# Editing a nanobody against a BrnT family toxin

The target is a BrnT family toxin from Nitrobacteraceae.

Target sequence: MAEDNSDFELLAPNGFEWDDVKSDANLVKHGITFDDASEVFYGPIVIRKSTRNNEERWLAIGISHDRLMSVIFTRRNDLIRIISARRPRPDEKRAYRNASMGRSAQGKD

Starting nanobody, numbered sequentially along the chain: EVQLVESGGGVVQPGGSLRLSCAASGFTISNLFLYWYRQAAGIERELIAAIGALDSTRYVDSVKGRFTISRDNSENTMYLQMNSLRAEDTGLYYCATFAFTSGGQPRLYWGQGTLVTVSS

The predicted pose of the binder on its target:
């Protein structure tokens, strides 16, 4: 059985889903709707694995409306399911800064 | 094999135009989040344009009205049309995509970059 590259597939996220009640609660608690949180995927993001018991969850650290935020999400079929969104923790801010800083090439003369 | 390959970079005078291409192989770009970044000397890599699954686009202010991101699903290629180029647009331009692996892991994939130099 060959381990060929045709078995390596990328699955397009065809959009977002979330629980509207949870989005409303997140707005009250953190000042962030999940609609606003989804905007981080249109910009630079850092992705980390999040803690879970029975379900893999991921953390997207990025910017929406000029605010850095951490968006907890999982994959549901072909959708990004947003679970929560909050202000990033200090280590998450550092991770975002380090990734965006990268090791840039020196200037060209 | 998953690859993104940028092309179309070069030397152009201020006020000129270039069209960058980002050809994908090993996967289909339709519905993916696709990005253009640039990196000038001594500066962190910056996102300049994005296109999402519903063809919604976003641009940073410094390029809005001058640059246009698009994709051609039949050619499996994303484009960046750059007009009214300025010296500060000089840099290495990268394309990138966000997708899930078949195992459900989210990943960001990068191209190698194509150099754009705007000089008189």
């Amino acid at each position: 059985m060959a381990e060929d590259n045709s078995d390596f597939e990328l699955l397009a996220p065809n959009g977002f889903e979330w629980d509207d009640v949870k989005s409303d609660a997140n707005l009250v608690k953190h000042g962030i709707t999940f609609d606003d949180a989804s905007e981080v995927f249109y910009g630079p993001i850092v992705i980390r694995k999040s803690t879970r018991n029975n379900e893999e969850r991921w953390l997207a650290i990025g910017i929406s409306h000029d605010r850095l935020m951490s968006v907890i999400f999982t994959r549901r079929n072909d959708l990004i399911r947003i679970i929560s969104a909050r202000r990033p923790r200090p280590d998450e801010k550092r991770a975002y800064r380090n990734a965006s800083m990268g090791r840039s090439a020196q200037g060209k003369d | 094999e998953v690859q993104l390959v940028e092309s179309g970079g070069g030397v152009v005078q201020p006020g000129g135009s270039l069209r960058l291409s980002c050809a994908a192989s090993g996967f289909t770009i339709s519905n993916l989040f696709l990005y253009w970044y640039r990196q000038a000397a001594g500066i962190e890599r910056e996102l300049i344009a994005a296109i999402g699954a519903l063809d919604s686009t976003r641009y940073v202010d410094s390029v809005k009205g001058r640059f246009t991101i698009s994709r051609d699903n039949s050619e499996n290629t994303m484009y960046l049309q750059m007009n009214s180029l300025r010296a500060e647009d000089t840099g290495l331009y990268y394309c990138a995509t966000f997708a899930f692996t078949s195992g459900g892991q989210p990943r960001l994939y990068w191209g190698q970059g194509t150099l754009v130099t705007v000089s008189s």

All structures and binding outcomes here come from computational prediction, not from measurement.

## P106A

With P106A in CDR3, computed binding goes down relative to the starting design, which remains the template, the best design so far. Proline lies against target Ile47, Trp58 and Phe73, whereas alanine misses Phe73. The pose shifts, and the binder trades a backbone hydrogen bond to target Leu11 for one to Asp7. Proline's ring may both fill this patch and steady the loop.

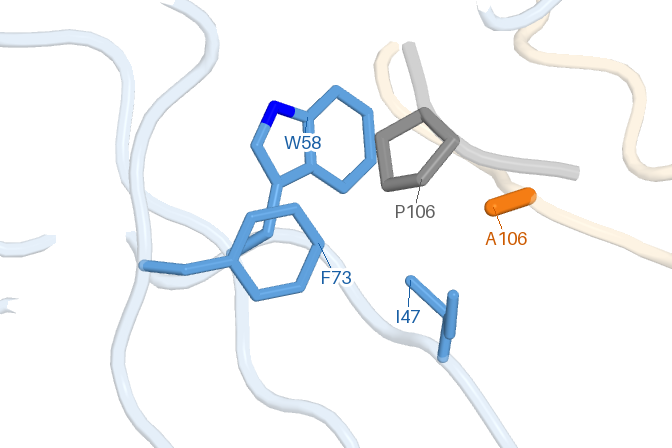
P106A beside target Ile47, Trp58 and Phe73, with the old side chain gray, the new one orange and target residues blue. Dashes in these pictures mark polar contacts in a single prediction; only those that persist from model to model count as bonds in the text.

## G52Y

G52Y, in CDR2, underperforms the template in silico by a wide margin. Glycine only grazes target Tyr42, and the variant cannot be placed reliably. There may be no room here for an aromatic ring.

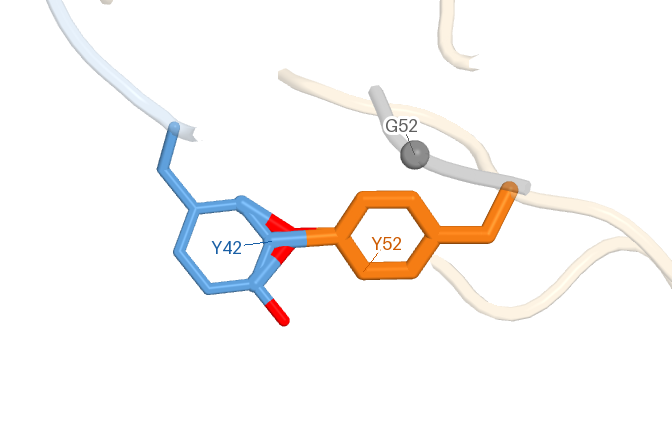
G52Y beside target Tyr42.

## F100N

Computed binding drops sharply with F100N in CDR3. Phenylalanine meets target Pro13, Phe73 and Arg75 while its backbone hydrogen-bonds to that of Leu11. Asparagine yields no dependable complex, probably because a small polar amide cannot replace the ring's broad nonpolar surface.

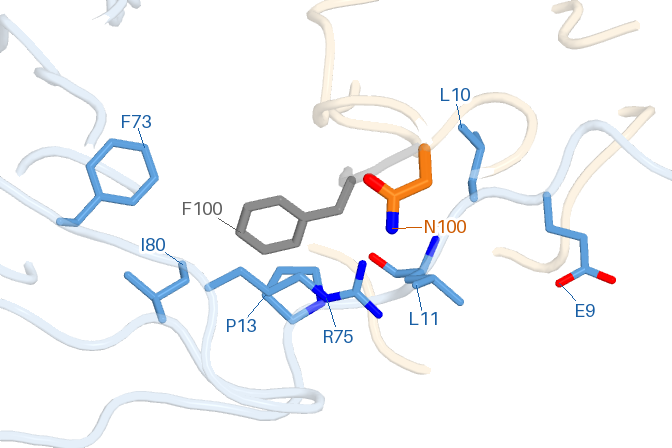
F100N laid onto the earlier pose, near target Leu11, Pro13, Phe73 and Arg75.

## G52I

The CDR2 edit G52I lowers computed binding. A branched aliphatic group replaces the glycine next to target Tyr42, and the binding mode becomes uncertain. As with tyrosine, crowding is a plausible cause.

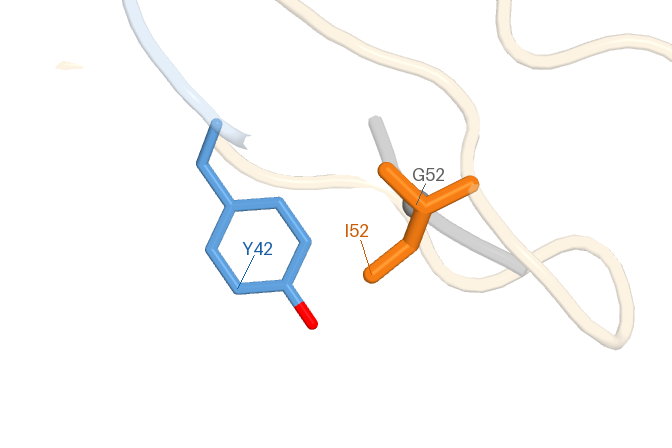
G52I next to target Tyr42.

## S102G

S102G in CDR3 leaves computed binding essentially unchanged, and the template keeps serine. Both residues form a backbone-to-backbone hydrogen bond with target Glu9. Such a bond needs no side chain, which likely explains the tolerance.

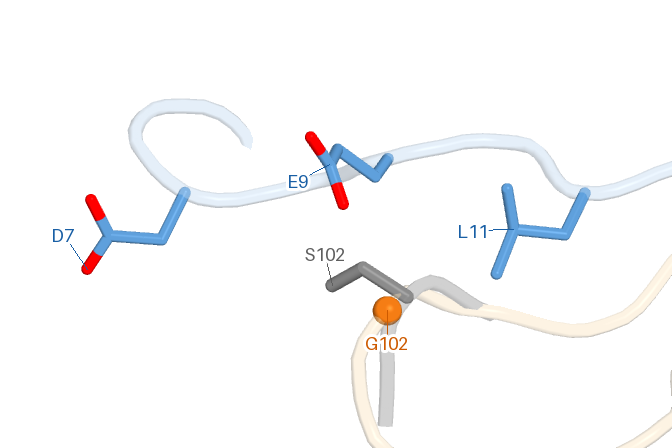
S102G with target Asp7, Glu9 and Leu11.

## F27V

F27V in CDR1 outperforms the template in silico and is carried forward. Phenylalanine touches target Leu10, but valine has no stable partner. The pose shifts, and binder Val2, Leu32 and Phe98 lose contact with target Leu10, Ala12 and Pro13, respectively. These losses do not explain the gain.

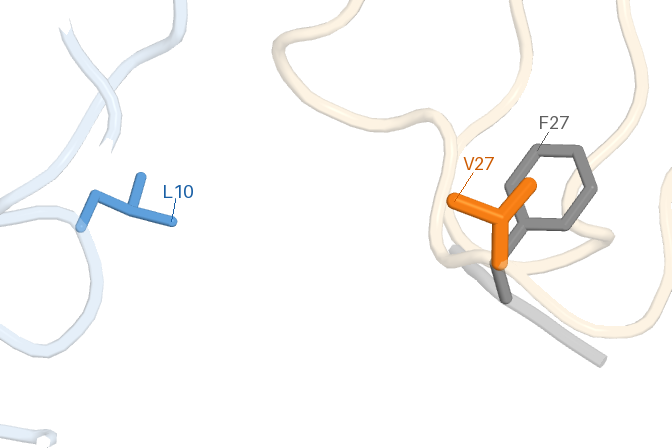
F27V near target Leu10.

## R58E

With R58E in CDR2, computed binding falls steeply. Arginine forms a salt bridge with target Glu39 and rests against Tyr42; the variant has no trustworthy pose. Reversing the charge probably turns attraction to Glu39 into repulsion.

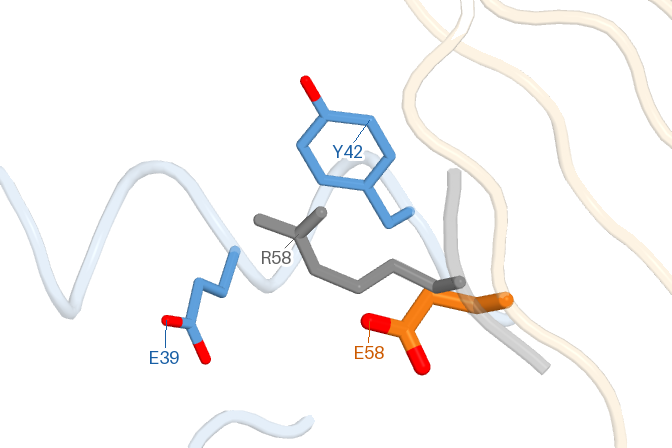
R58E with target Glu39 and Tyr42.

## S56W

S56W, also in CDR2, underperforms in silico. Serine sits against target Tyr42, while tryptophan reaches Pro13 instead, in a shifted pose. The large indole seems unable to occupy serine's place beside the tyrosine.

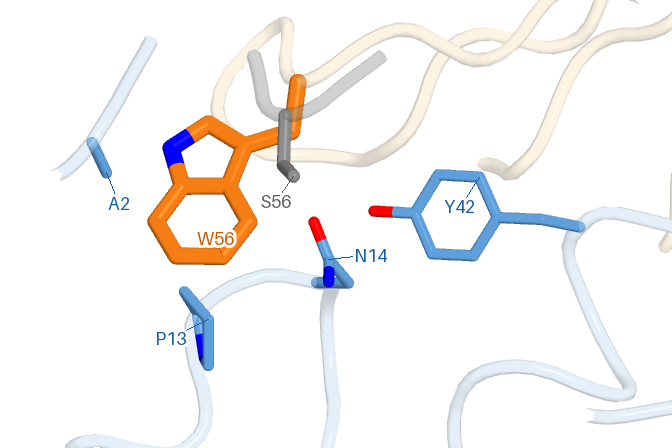
S56W near target Pro13, Asn14 and Tyr42.

## Y35F

Y35F in CDR1 sends computed binding far down. Tyrosine hydrogen-bonds to the backbone of target Phe41 and touches Tyr42. Phenylalanine lacks only the hydroxyl, yet no convincing complex is predicted, suggesting that this hydrogen bond anchors the binder.

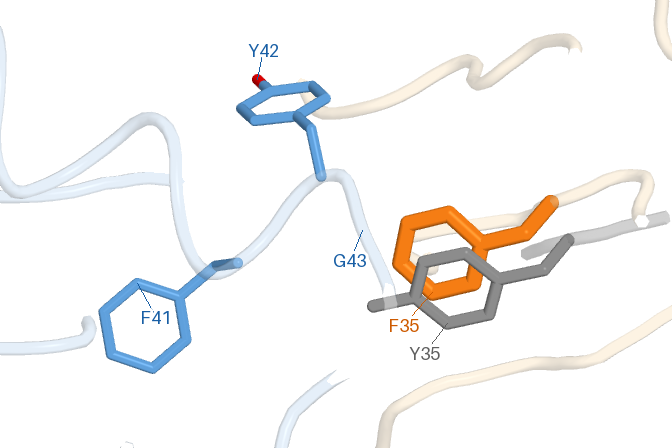
Y35F beside target Phe41, Tyr42 and Gly43.

## F100A

The CDR3 variant F100A greatly underperforms in silico. In the current template, phenylalanine leans on target Phe73 and Arg75; with alanine, the binder's placement is unresolved. Since both a polar and a nonpolar replacement fare poorly, the ring's size and shape appear to matter.

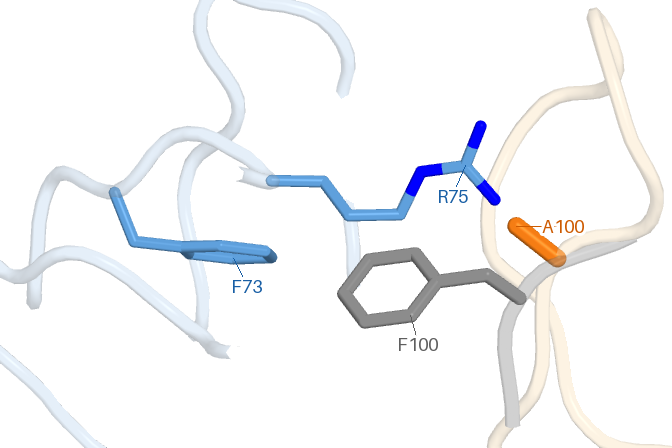
F100A with target Phe73 and Arg75.

## G52L

Computed binding goes down markedly with G52L in CDR2. Glycine's glancing contact with target Tyr42 gives way to an unreliable model. Tyrosine, isoleucine and leucine together suggest a tight space, or a backbone conformation that favors glycine.

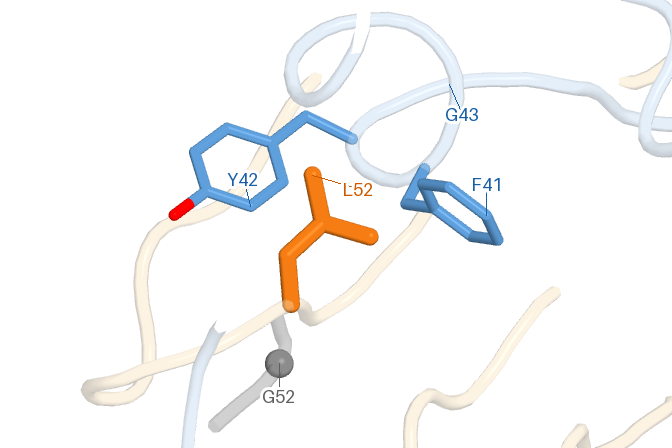
G52L near target Phe41, Tyr42 and Gly43.

## R58K

R58K in CDR2 brings a large fall in computed binding. Lysine keeps the positive charge but gives no credible pose, so charge alone seems insufficient. Arginine's longer reach and flat guanidinium group may let it pair with target Glu39 while lying against Tyr42.

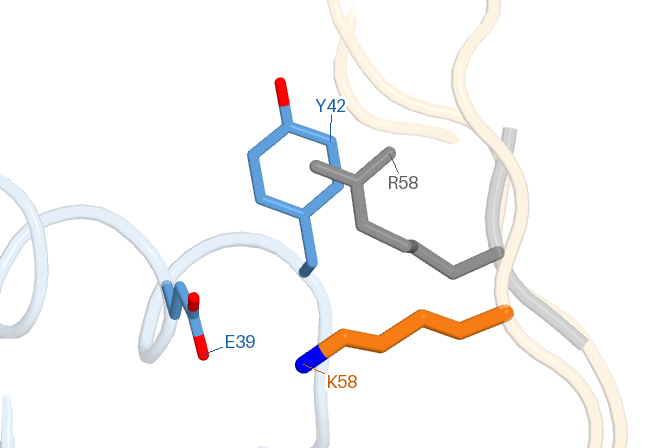
R58K beside target Glu39 and Tyr42.

## P106L

P106L in CDR3 underperforms the template in silico. Like proline, leucine contacts target Ile47, Trp58 and Phe73, but the pose moves and binder Phe98 loses target Ile45 and Phe73. Keeping the local contacts apparently comes at a cost to packing nearby.

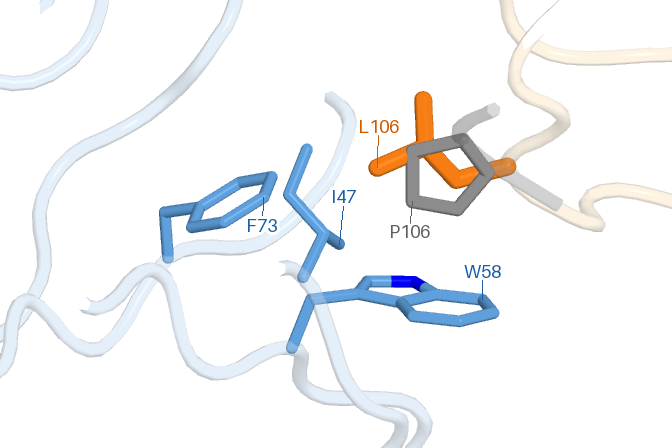
P106L with target Ile47, Trp58 and Phe73.

## L32S

Computed binding goes up with L32S in CDR1, and this variant becomes the template. Leucine has no persistent target contact, whereas serine meets target Ala12. In the shifted pose, binder Val27 touches target Leu10, binder Thr28 forms a backbone hydrogen bond with that same residue, and binder Phe98 regains target Pro13. The smaller side chain may let CDR1 settle closer to this target loop.

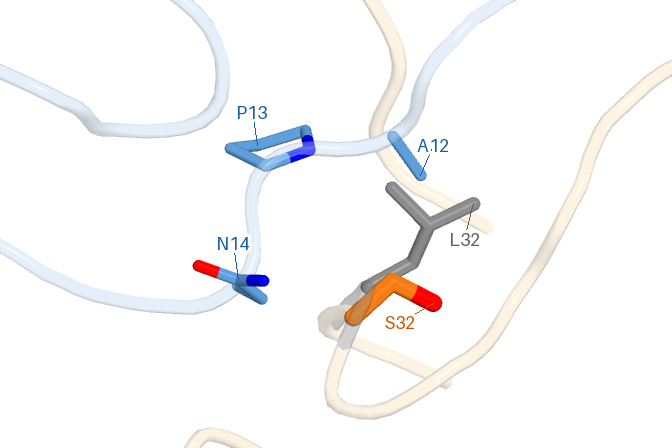
L32S near target Ala12, Pro13 and Asn14, with the old binder laid onto the new pose.

## F33Y

F33Y in CDR1 reduces computed binding severely. Phenylalanine sits among target Phe16, Phe41 and Tyr42; tyrosine exchanges Phe41 for Gly15. Binder Phe100 regains its backbone bond to target Leu11, but the binder's Thr28 bond and Ser32 contact disappear. The added hydroxyl probably suits this aromatic cluster poorly and disturbs CDR1.

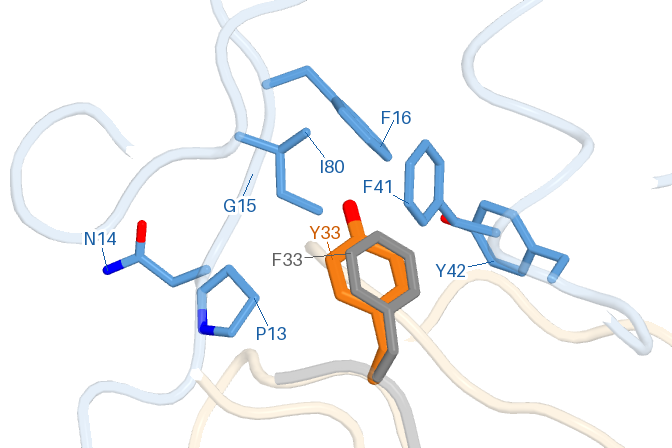
F33Y among target Gly15, Phe16, Phe41 and Tyr42.

## P106S

In silico, the CDR3 edit P106S underperforms heavily. Proline covers target Ile47, Trp58 and Phe73, while serine leaves the complex poorly defined. A flexible, polar residue likely matches this hydrophobic patch even less well than alanine or leucine.

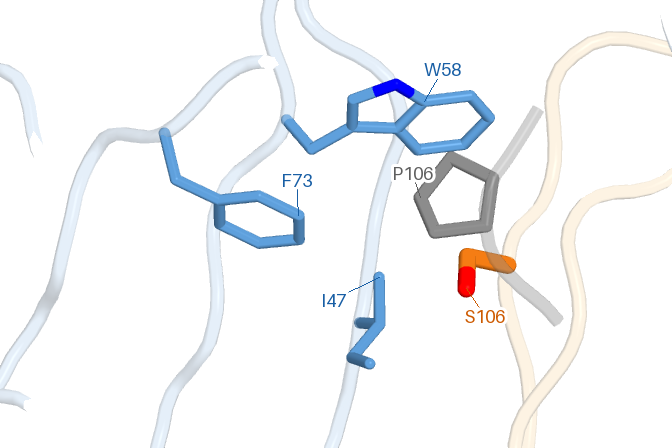
P106S beside target Ile47, Trp58 and Phe73.

## R107F

R107F in CDR3 raises computed binding and joins the template. Arginine makes no lasting contact, but phenylalanine reaches target Leu10, a plausible hydrophobic match. The backbones of binder Phe100 and Gly104 gain hydrogen bonds to target Leu11 and Trp58, respectively. Meanwhile, binder Val27 and Thr28 release target Leu10, and binder Phe33 trades target Phe41 for Gly15. CDR3 thus appears to take over Leu10 from CDR1.

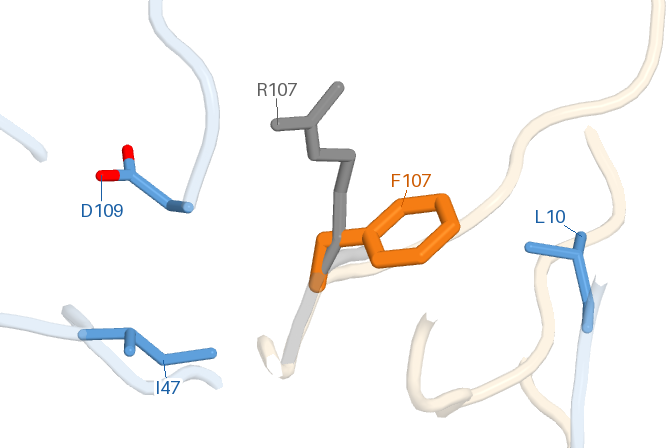
R107F with target Leu10, Ile47 and Asp109.

## S32L

S32L restores the original CDR1 residue, and computed binding goes down sharply, so serine stays. Both residues touch target Ala12. Binder Phe98 gains target Ile47, while binder Phe33 and Glu44 lose target Gly15 and Ser100, respectively. These changes hardly explain so large a drop, although its direction agrees with the L32S trial.

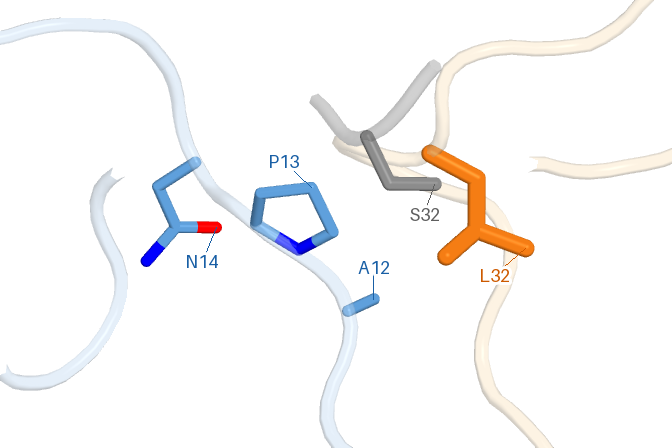
S32L near target Ala12, Pro13 and Asn14.

## F27V/L32S/R107F

The best design overall carries F27V/L32S/R107F. It far outperforms the starting nanobody in silico, and its interface is predicted with confidence.

Final sequence: EVQLVESGGGVVQPGGSLRLSCAASGVTISNSFLYWYRQAAGIERELIAAIGALDSTRYVDSVKGRFTISRDNSENTMYLQMNSLRAEDTGLYYCATFAFTSGGQPFLYWGQGTLVTVSS

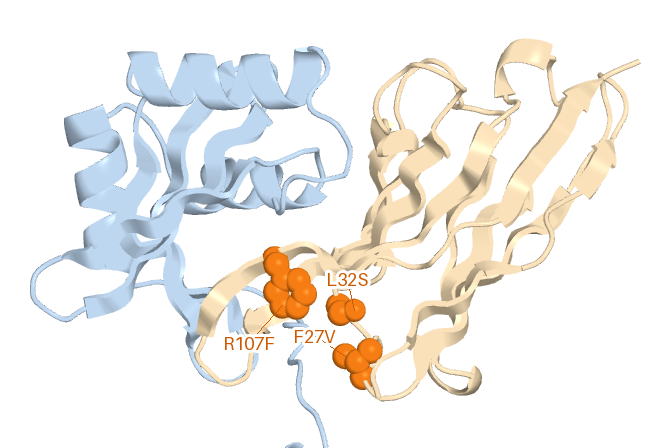
The final complex, with the target pale blue, the binder pale orange and the F27V/L32S/R107F side chains as orange spheres.

Around target Glu39, Phe41 and Tyr42, the predictions favor precise chemistry. Binder Arg58 supplies the salt bridge, Tyr35 a hydroxyl for the target backbone, and Phe33 a nonpolar ring. Even the conservative edits R58K, Y35F and F33Y are very costly. Nearby, the models prefer the binder's small Gly52 and Ser56 to every bulky replacement tried.

On the strand surface around target Phe73, the predictions favor a large aromatic residue at binder position 100 and proline at 106, with small or polar replacements best avoided at both. Binder Phe98 also lies in this hydrophobic region, though no trial tests it. Binder position 102 bonds through its backbone and accepts serine or glycine.

Along the target loop from Leu10 to Ala12, modelled binding benefits from smaller CDR1 side chains, valine at 27 and serine at 32, together with a hydrophobic phenylalanine at binder position 107 to cover target Leu10.